The target is a response regulator receiver domain protein from Leptospira.

Target sequence: MNPTQGNGTSTTIQTIRILIAEDDHINQIIAKRMFQKSGYEVEIVNNGLEVLTAIRRSKYDIIYLDLIMPELGGFETARRLREEFKESAEPPWIVALTAMSLADEFEEYLESGMDSFISKPYKLEDIRNSIDDYFVRKSK

Starting nanobody, numbered sequentially along the chain: QVQLQESGGGLVQAGGSLRLSCVASGRIGSIYTMVWFRQAPGKERKFVAAIIGHRTIYAESVKGRFTISRDNAKNTVHLQMNSLKPEDTAVYYCHSRDLPNRAQYWGKGTQVTVSS

A model of the two together, with the target as the first chain:
Amino acid sequence: MNPTQGNGTSTTIQTIRILIAEDDHINQIIAKRMFQKSGYEVEIVNNGLEVLTAIRRSKYDIIYLDLIMPELGGFETARRLREEFKESAEPPWIVALTAMSLADEFEEYLESGMDSFISKPYKLEDIRNSIDDYFVRKSK
Amino acid sequence: QVQLQESGGGLVQAGGSLRLSCVASGRIGSIYTMVWFRQAPGKERKFVAAIIGHRTIYAESVKGRFTISRDNAKNTVHLQMNSLKPEDTAVYYCHSRDLPNRAQYWGKGTQVTVSS
């Protein structure tokens, strides 16, 4: 476990950084609120191109990508992230956010380099499980 | 290295059932993603079912008839195939990725033949 909260001292444990790409403003507000209720602050961007800009300024541990976004969709964004981090020892964990079944798109899901997915609408438990999966993976 | 071995294929009449298993062995704790694909003679490989963490996904052609499940204690994933049709005839392959290095692993396949 790598929790984000300390007891108010200045020497806190390193927290994970979470980026969410979601183009719908209502869904952005909902997502931010739900992650906060799970104990996590997130940065939100509007599309895949903004993800690519953001990763050049900051390191993100987990990136959530809505599959359908203007400018650059989730699968192509993931593909470009994998190329950007192809030599990295610690590439980001990439999670698809999808309102639809991945069945018809499953080969593209695998080829794009997505690590996991969450079905929309997601619940607090889905968020907690998704982050827990990241920590379990990282402890290996 | 991770090694994947499928079993459980065979010949069955239409309407019957088979249970496929994919056992993962080698240097891997638990497998996060396991996928079943199938390939009929002369056709492209096609997605059948996947388990990703605790989530499952099914191709529309098998939804309601096939069930994927995981036995973490044995590093084994099963595909229960019910109400089999001749269209299900194929070699079935299991596939996995080893996170964190994302190395891809494929089994050698197990033949499923459904006679009418």

All structures and binding outcomes here are computed predictions, untested by experiment.

Were the binder to take on I57P in CDR2, the predicted result would be a loss of binding. Ile57 lies against a hydrophobic patch formed by the target's Leu102, Ala103, Phe106 and Phe117, whereas proline reaches only Phe106. Its ring, tied back to the backbone, probably covers too little of the patch. The starting design remains the parent.

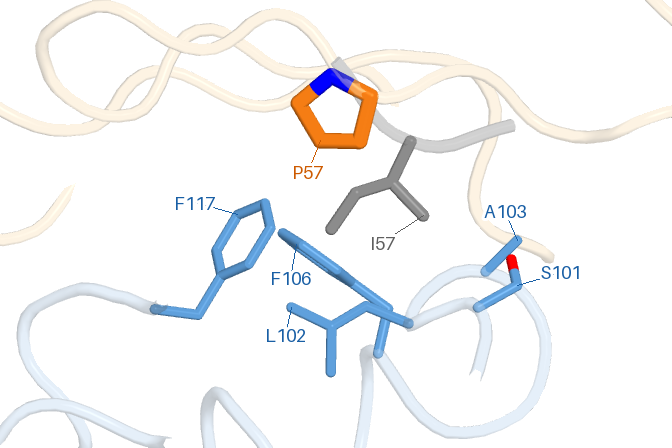
I57P, with the old side chain gray, the new one orange, and target residues including Leu102, Phe106 and Phe117 blue. In every panel, a dashed line is a polar contact in that particular model; the text goes by what most predictions agree on, which may be fewer bonds.

The next candidate tries V35L in CDR1 with R102G in CDR3; modelled binding drops sharply. Leu35 adds the target's Leu110 to an existing contact with Phe106, but glycine gives up Arg102's salt bridge to target Asp115 and its contact with Arg82. The binder's Phe47 also leaves target Ala103, and its Leu99 leaves Trp93 and Arg137. Neither replacement can be blamed alone, and both are discarded.

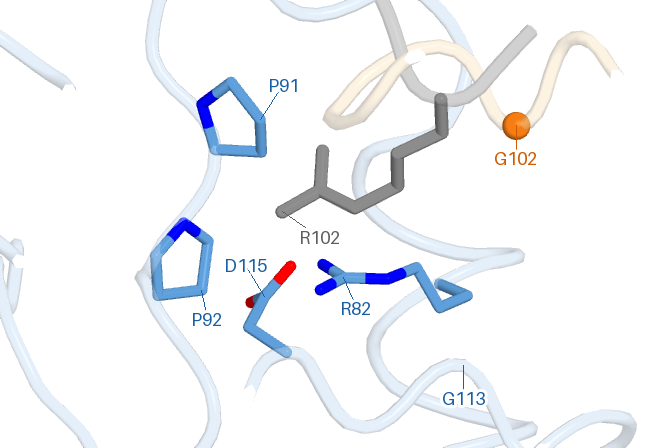
R102G beside target Arg82 and Asp115.

Relative to the parent, P100L in CDR3 is predicted to bind about the same. Pro100 only grazes the target's Arg137, and leucine merely brushes Arg137 and Lys140. A larger hydrophobic group seems to find little to bury at this charged edge, and proline stays.

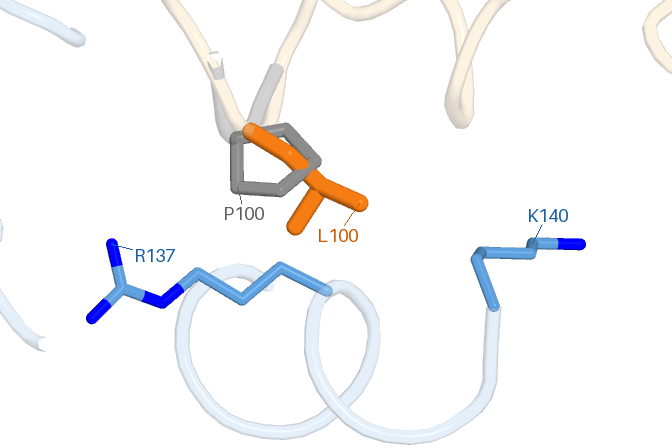
P100L near target Arg137 and Lys140.

Were the binder to adopt I57D and P100G together, a large loss of binding would be expected. No reliable bound arrangement emerges, so the new contacts cannot be read. Aspartate would bring a charge to the hydrophobic patch that Ile57 covers, and glycine could loosen CDR3, but these are inferences. The parent stands.

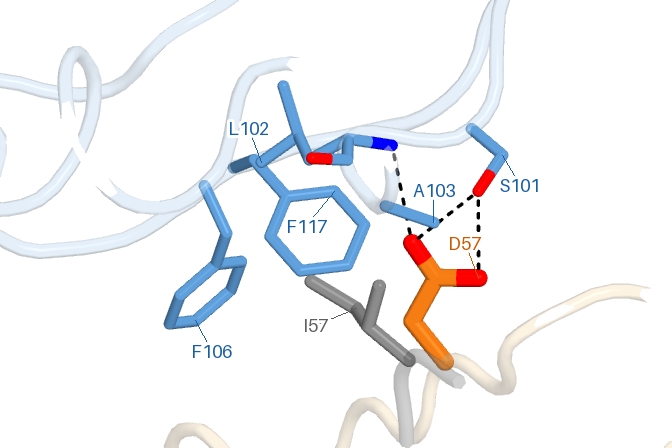
I57D with target Leu102, Ala103, Phe106 and Phe117.

With Y32L in CDR1, predicted binding drops. Tyr32 rests against the target's Trp93, Ser116 and Asp133 and hydrogen bonds to the serine and aspartate. Leucine touches Trp93, Asp133 and Arg137, but its side chain cannot form hydrogen bonds. This partly polar site appears to suit a ring tipped with a hydroxyl, and tyrosine is retained.

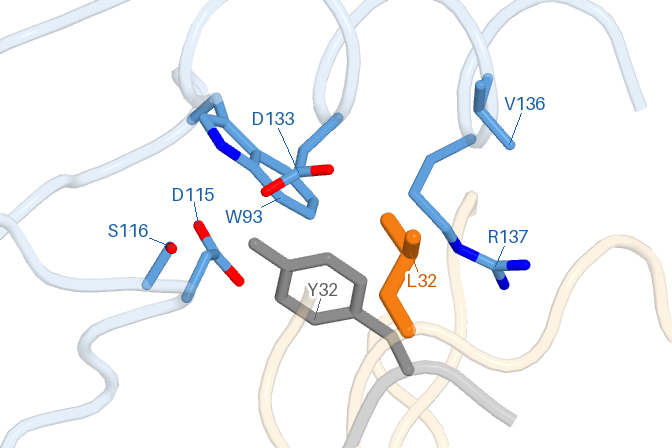
Y32L among target Trp93, Ser116, Asp133 and Arg137.

Compared with the parent, I57Y is predicted to bind far worse. The candidate cannot be placed on the target with confidence, leaving no contacts to explain the loss. Plausibly, the space that Ile57 fills beside target Phe106 and Phe117 cannot take a long, rigid ring. The replacement is dropped.

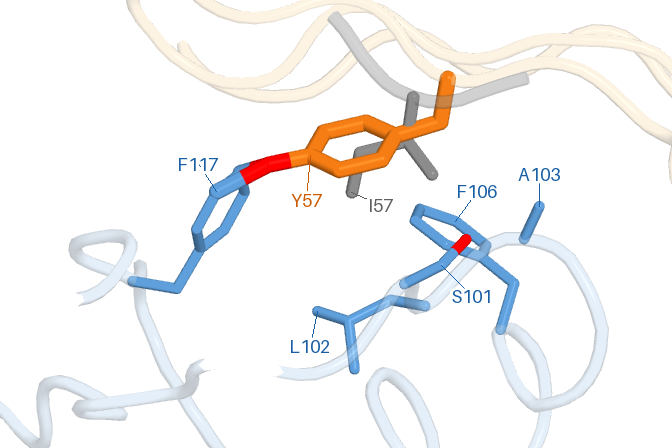
I57Y with target Leu102, Ala103, Phe106 and Phe117.

Were the binder to take on G29Q in CDR1 and R102Y, computed binding would hardly change. Like the glycine before it, Gln29 only skims target Lys140. Tyr102 trades the salt bridge for hydrogen bonds to target Arg82 and Asp115, while removing a positive charge from beside Arg82. The lost attraction and relieved repulsion may cancel. The binder's Val35 also gains contact with target Leu110, but the parent is kept.

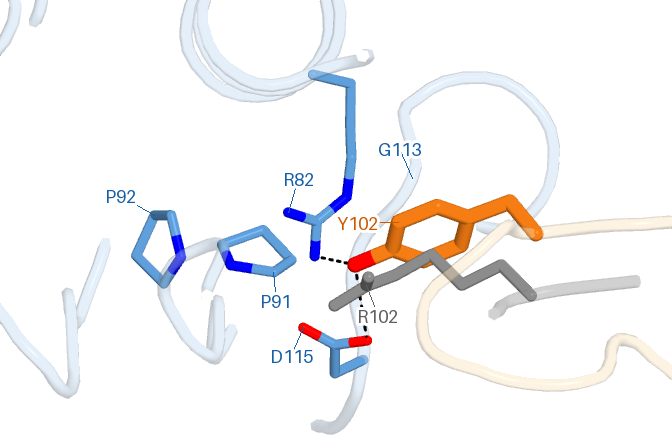
R102Y beside target Arg82 and Asp115.

Another candidate tries I52V in CDR2; modelled binding rises. Ile52 contacts the target's Phe106, Tyr109 and Phe117, and valine, one carbon smaller, keeps the phenylalanines while releasing Tyr109. A lost contact does not itself explain a gain, though the shorter branch may settle more easily against these rings. This candidate becomes the parent.

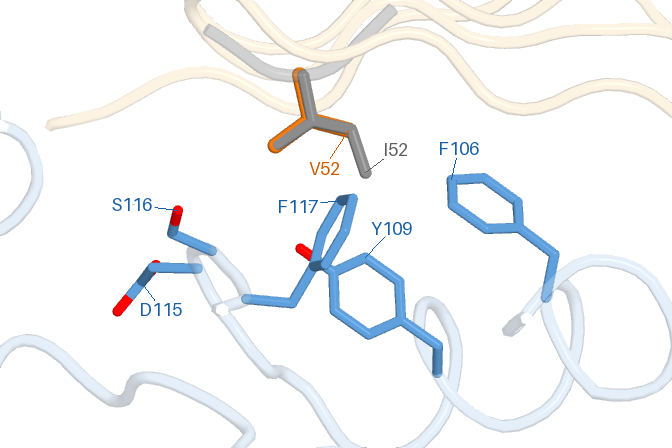
I52V against target Phe106, Tyr109 and Phe117.

Relative to the new parent, Y32F with V52L is expected to bind far worse. Phe32 still lies against target Trp93, Ser116 and Asp133, but lacks the hydroxyl that made the hydrogen bonds. Leu52 reaches target Tyr109 and loses Phe117. Hydrogen bonds also vanish between binder Ser30 and target Lys140, and between binder Arg97 and the backbone of target Leu110. Either replacement could contribute, and neither is carried forward.

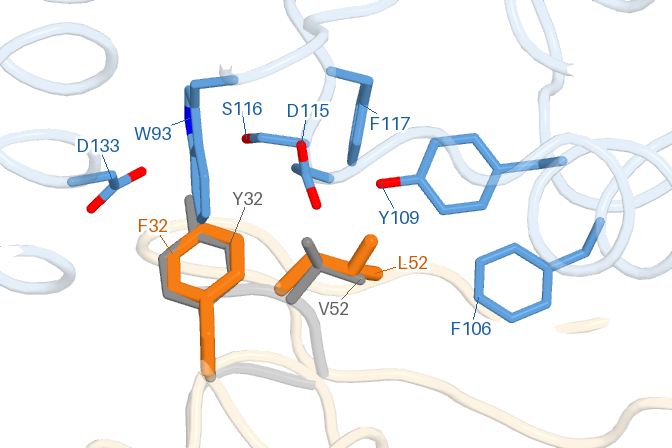
Y32F and V52L with target Trp93, Phe106, Tyr109, Ser116, Phe117 and Asp133.

Were the binder to adopt S30G in CDR1, the prediction would be essentially unchanged binding. Glycine loses serine's hydrogen bond to target Lys140 but preserves the backbone hydrogen bond to Arg137. A bond to a flexible lysine at the chain's end is probably worth little. The parent keeps Ser30.

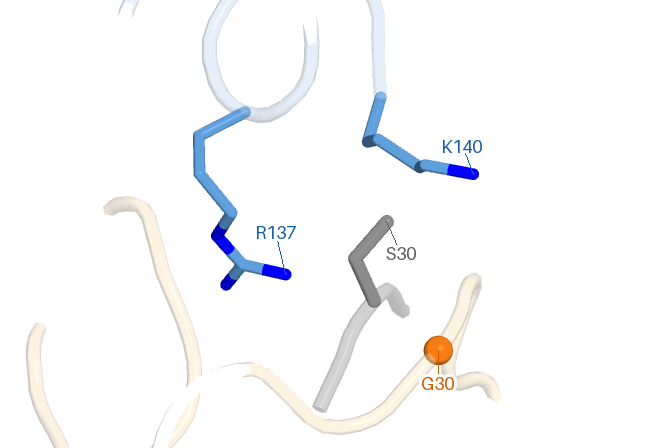
S30G near target Arg137 and Lys140.

With Y32E, computed binding falls. Glutamate forms a salt bridge to target Arg137, yet surrenders tyrosine's contact with Trp93 and its hydrogen bonds to Ser116 and Asp133. It also sets a negative charge near Asp133, while the binder's Ser30 loses its bonds to target Arg137 and Lys140. The new ion pair apparently cannot repay these costs, so Tyr32 stays.

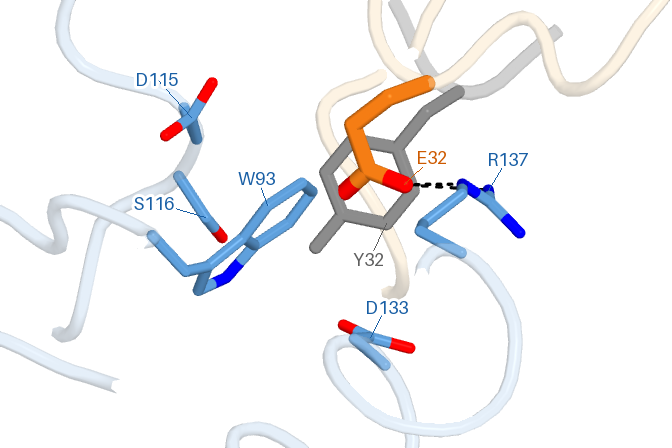
Y32E among target Trp93, Ser116, Asp133 and Arg137.

Against the parent, R55K with I57V, both in CDR2, is predicted to bind better. Arg55 touches target Phe117 and forms a salt bridge to Asp126; lysine loses that bridge, keeps the contact and hydrogen bonds to the Phe117 backbone. Val57 lets go of target Leu102 but still covers Ala103, Phe106 and Phe117. Unlike proline, aspartate or tyrosine, valine preserves isoleucine's branched hydrocarbon character, which may be why it fits. The gain cannot be divided between the replacements, and both pass into the new parent.

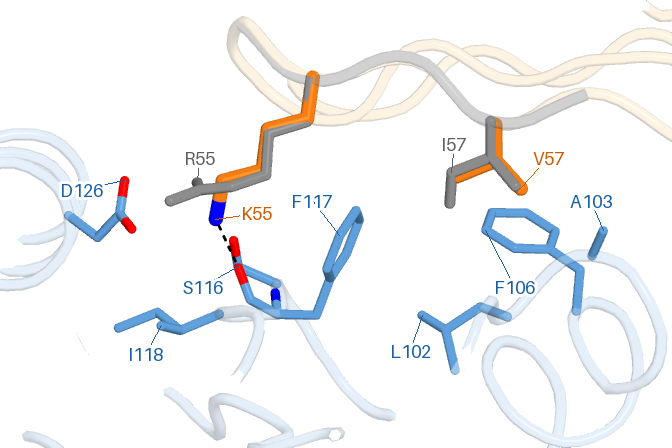
R55K and I57V with target Leu102, Ala103, Phe106, Phe117 and Asp126.

Were this parent to take on T33I in CDR1 and R102Y, the expected result would be weaker binding. Thr33 lightly touches target Leu110 and Asp115, and isoleucine grazes only Leu110. Tyr102 lies against target Arg82 and Asp115, with hydrogen bonds to both in place of the salt bridge. These contacts offer no clear cause for the decline, and the pair is set aside.

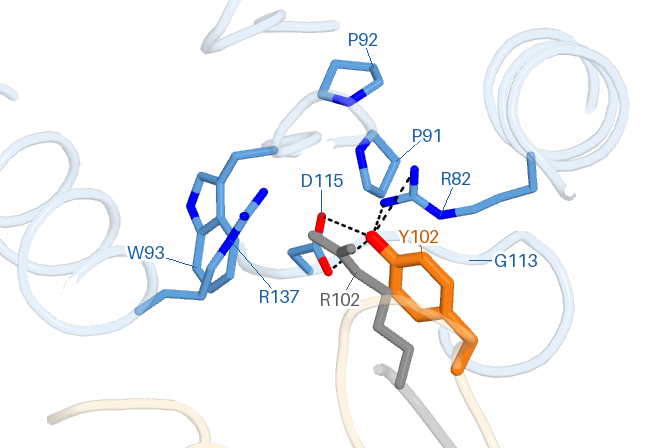
R102Y with target Arg82, Trp93 and Asp115.

A further candidate tries R102Y with Q104H, both in CDR3; modelled binding holds steady. Tyr102 touches and hydrogen bonds to target Arg82, and the bridge to Asp115 is gone. Gln104 has no lasting target contact, and histidine only just reaches Leu110, probably too lightly to matter. The parent is unchanged.

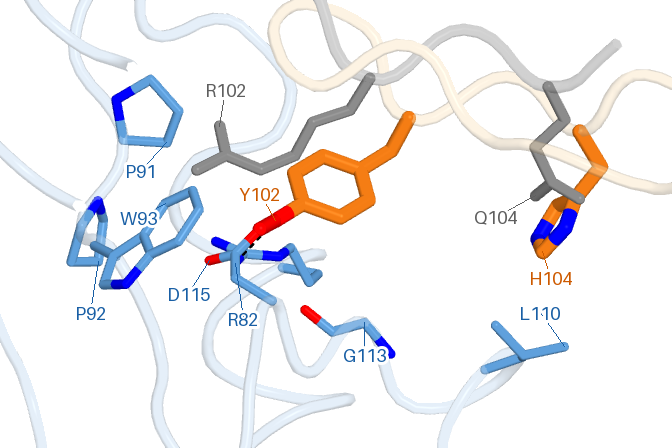
R102Y and Q104H with target Arg82, Leu110 and Asp115.

Relative to the parent, R102Y alone is predicted to bind about equally well. Tyrosine rests on target Arg82 and Asp115 and hydrogen bonds to the aspartate, seemingly a fair exchange for arginine's mix of attraction and repulsion. This points to T33I, alone or in combination with the tyrosine, as the source of that pair's decline. Arg102 remains.

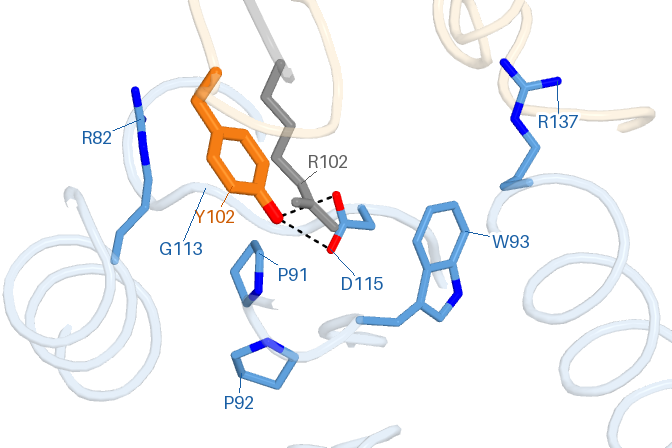
R102Y among target Arg82, Pro91, Pro92 and Asp115.

The best design carries I52V, R55K and I57V. It has a confidently modelled interface and is predicted to bind far better than the starting nanobody.

Final sequence: QVQLQESGGGLVQAGGSLRLSCVASGRIGSIYTMVWFRQAPGKERKFVAAIVGHKTVYAESVKGRFTISRDNAKNTVHLQMNSLKPEDTAVYYCHSRDLPNRAQYWGKGTQVTVSS

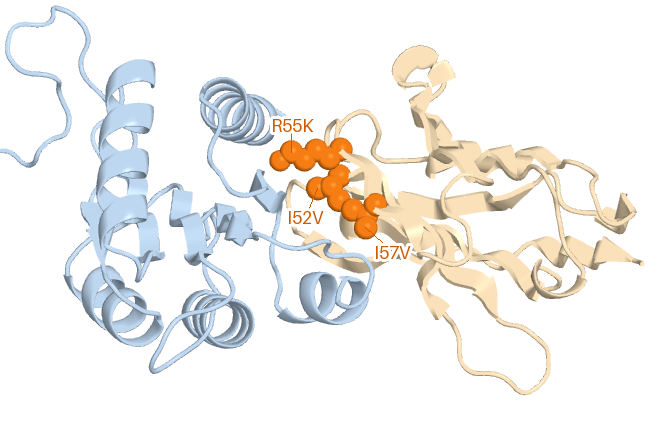
The final complex, with the target pale blue, the binder pale orange and side chains that differ from the start as orange spheres.

For this target, the predictions favor compact hydrophobic coverage of Phe106 and Phe117. The binder's Val52 and Val57 touch both rings, while its Val35, Ala50 and framework Phe47 add to the cover of Phe106, and its framework Phe37 meets target Glu107 and Leu110. Binder Lys55, favored in company with Val57, hydrogen bonds to the target backbone at Phe117, and binder Arg97 does so at Leu110 and Met114.

On the more polar side, the predictions favor tyrosine at binder position 32, with its ring against target Trp93 and hydrogen bonds to Ser116 and Asp133. Nearby, binder Leu99 lies on target Trp93 and Arg137. Binder position 102 accepts arginine or tyrosine, either able to engage target Arg82 and Asp115, and the replacements at 29, 30 and 104, like leucine at 100, appear to matter little.

The predictions argue against proline or tyrosine at binder position 57 and leucine or glutamate at 32. Asp57, Gly100, Phe32, Leu52, Leu35, Gly102 and Ile33 also warrant caution in the binder, although each is seen only alongside another replacement.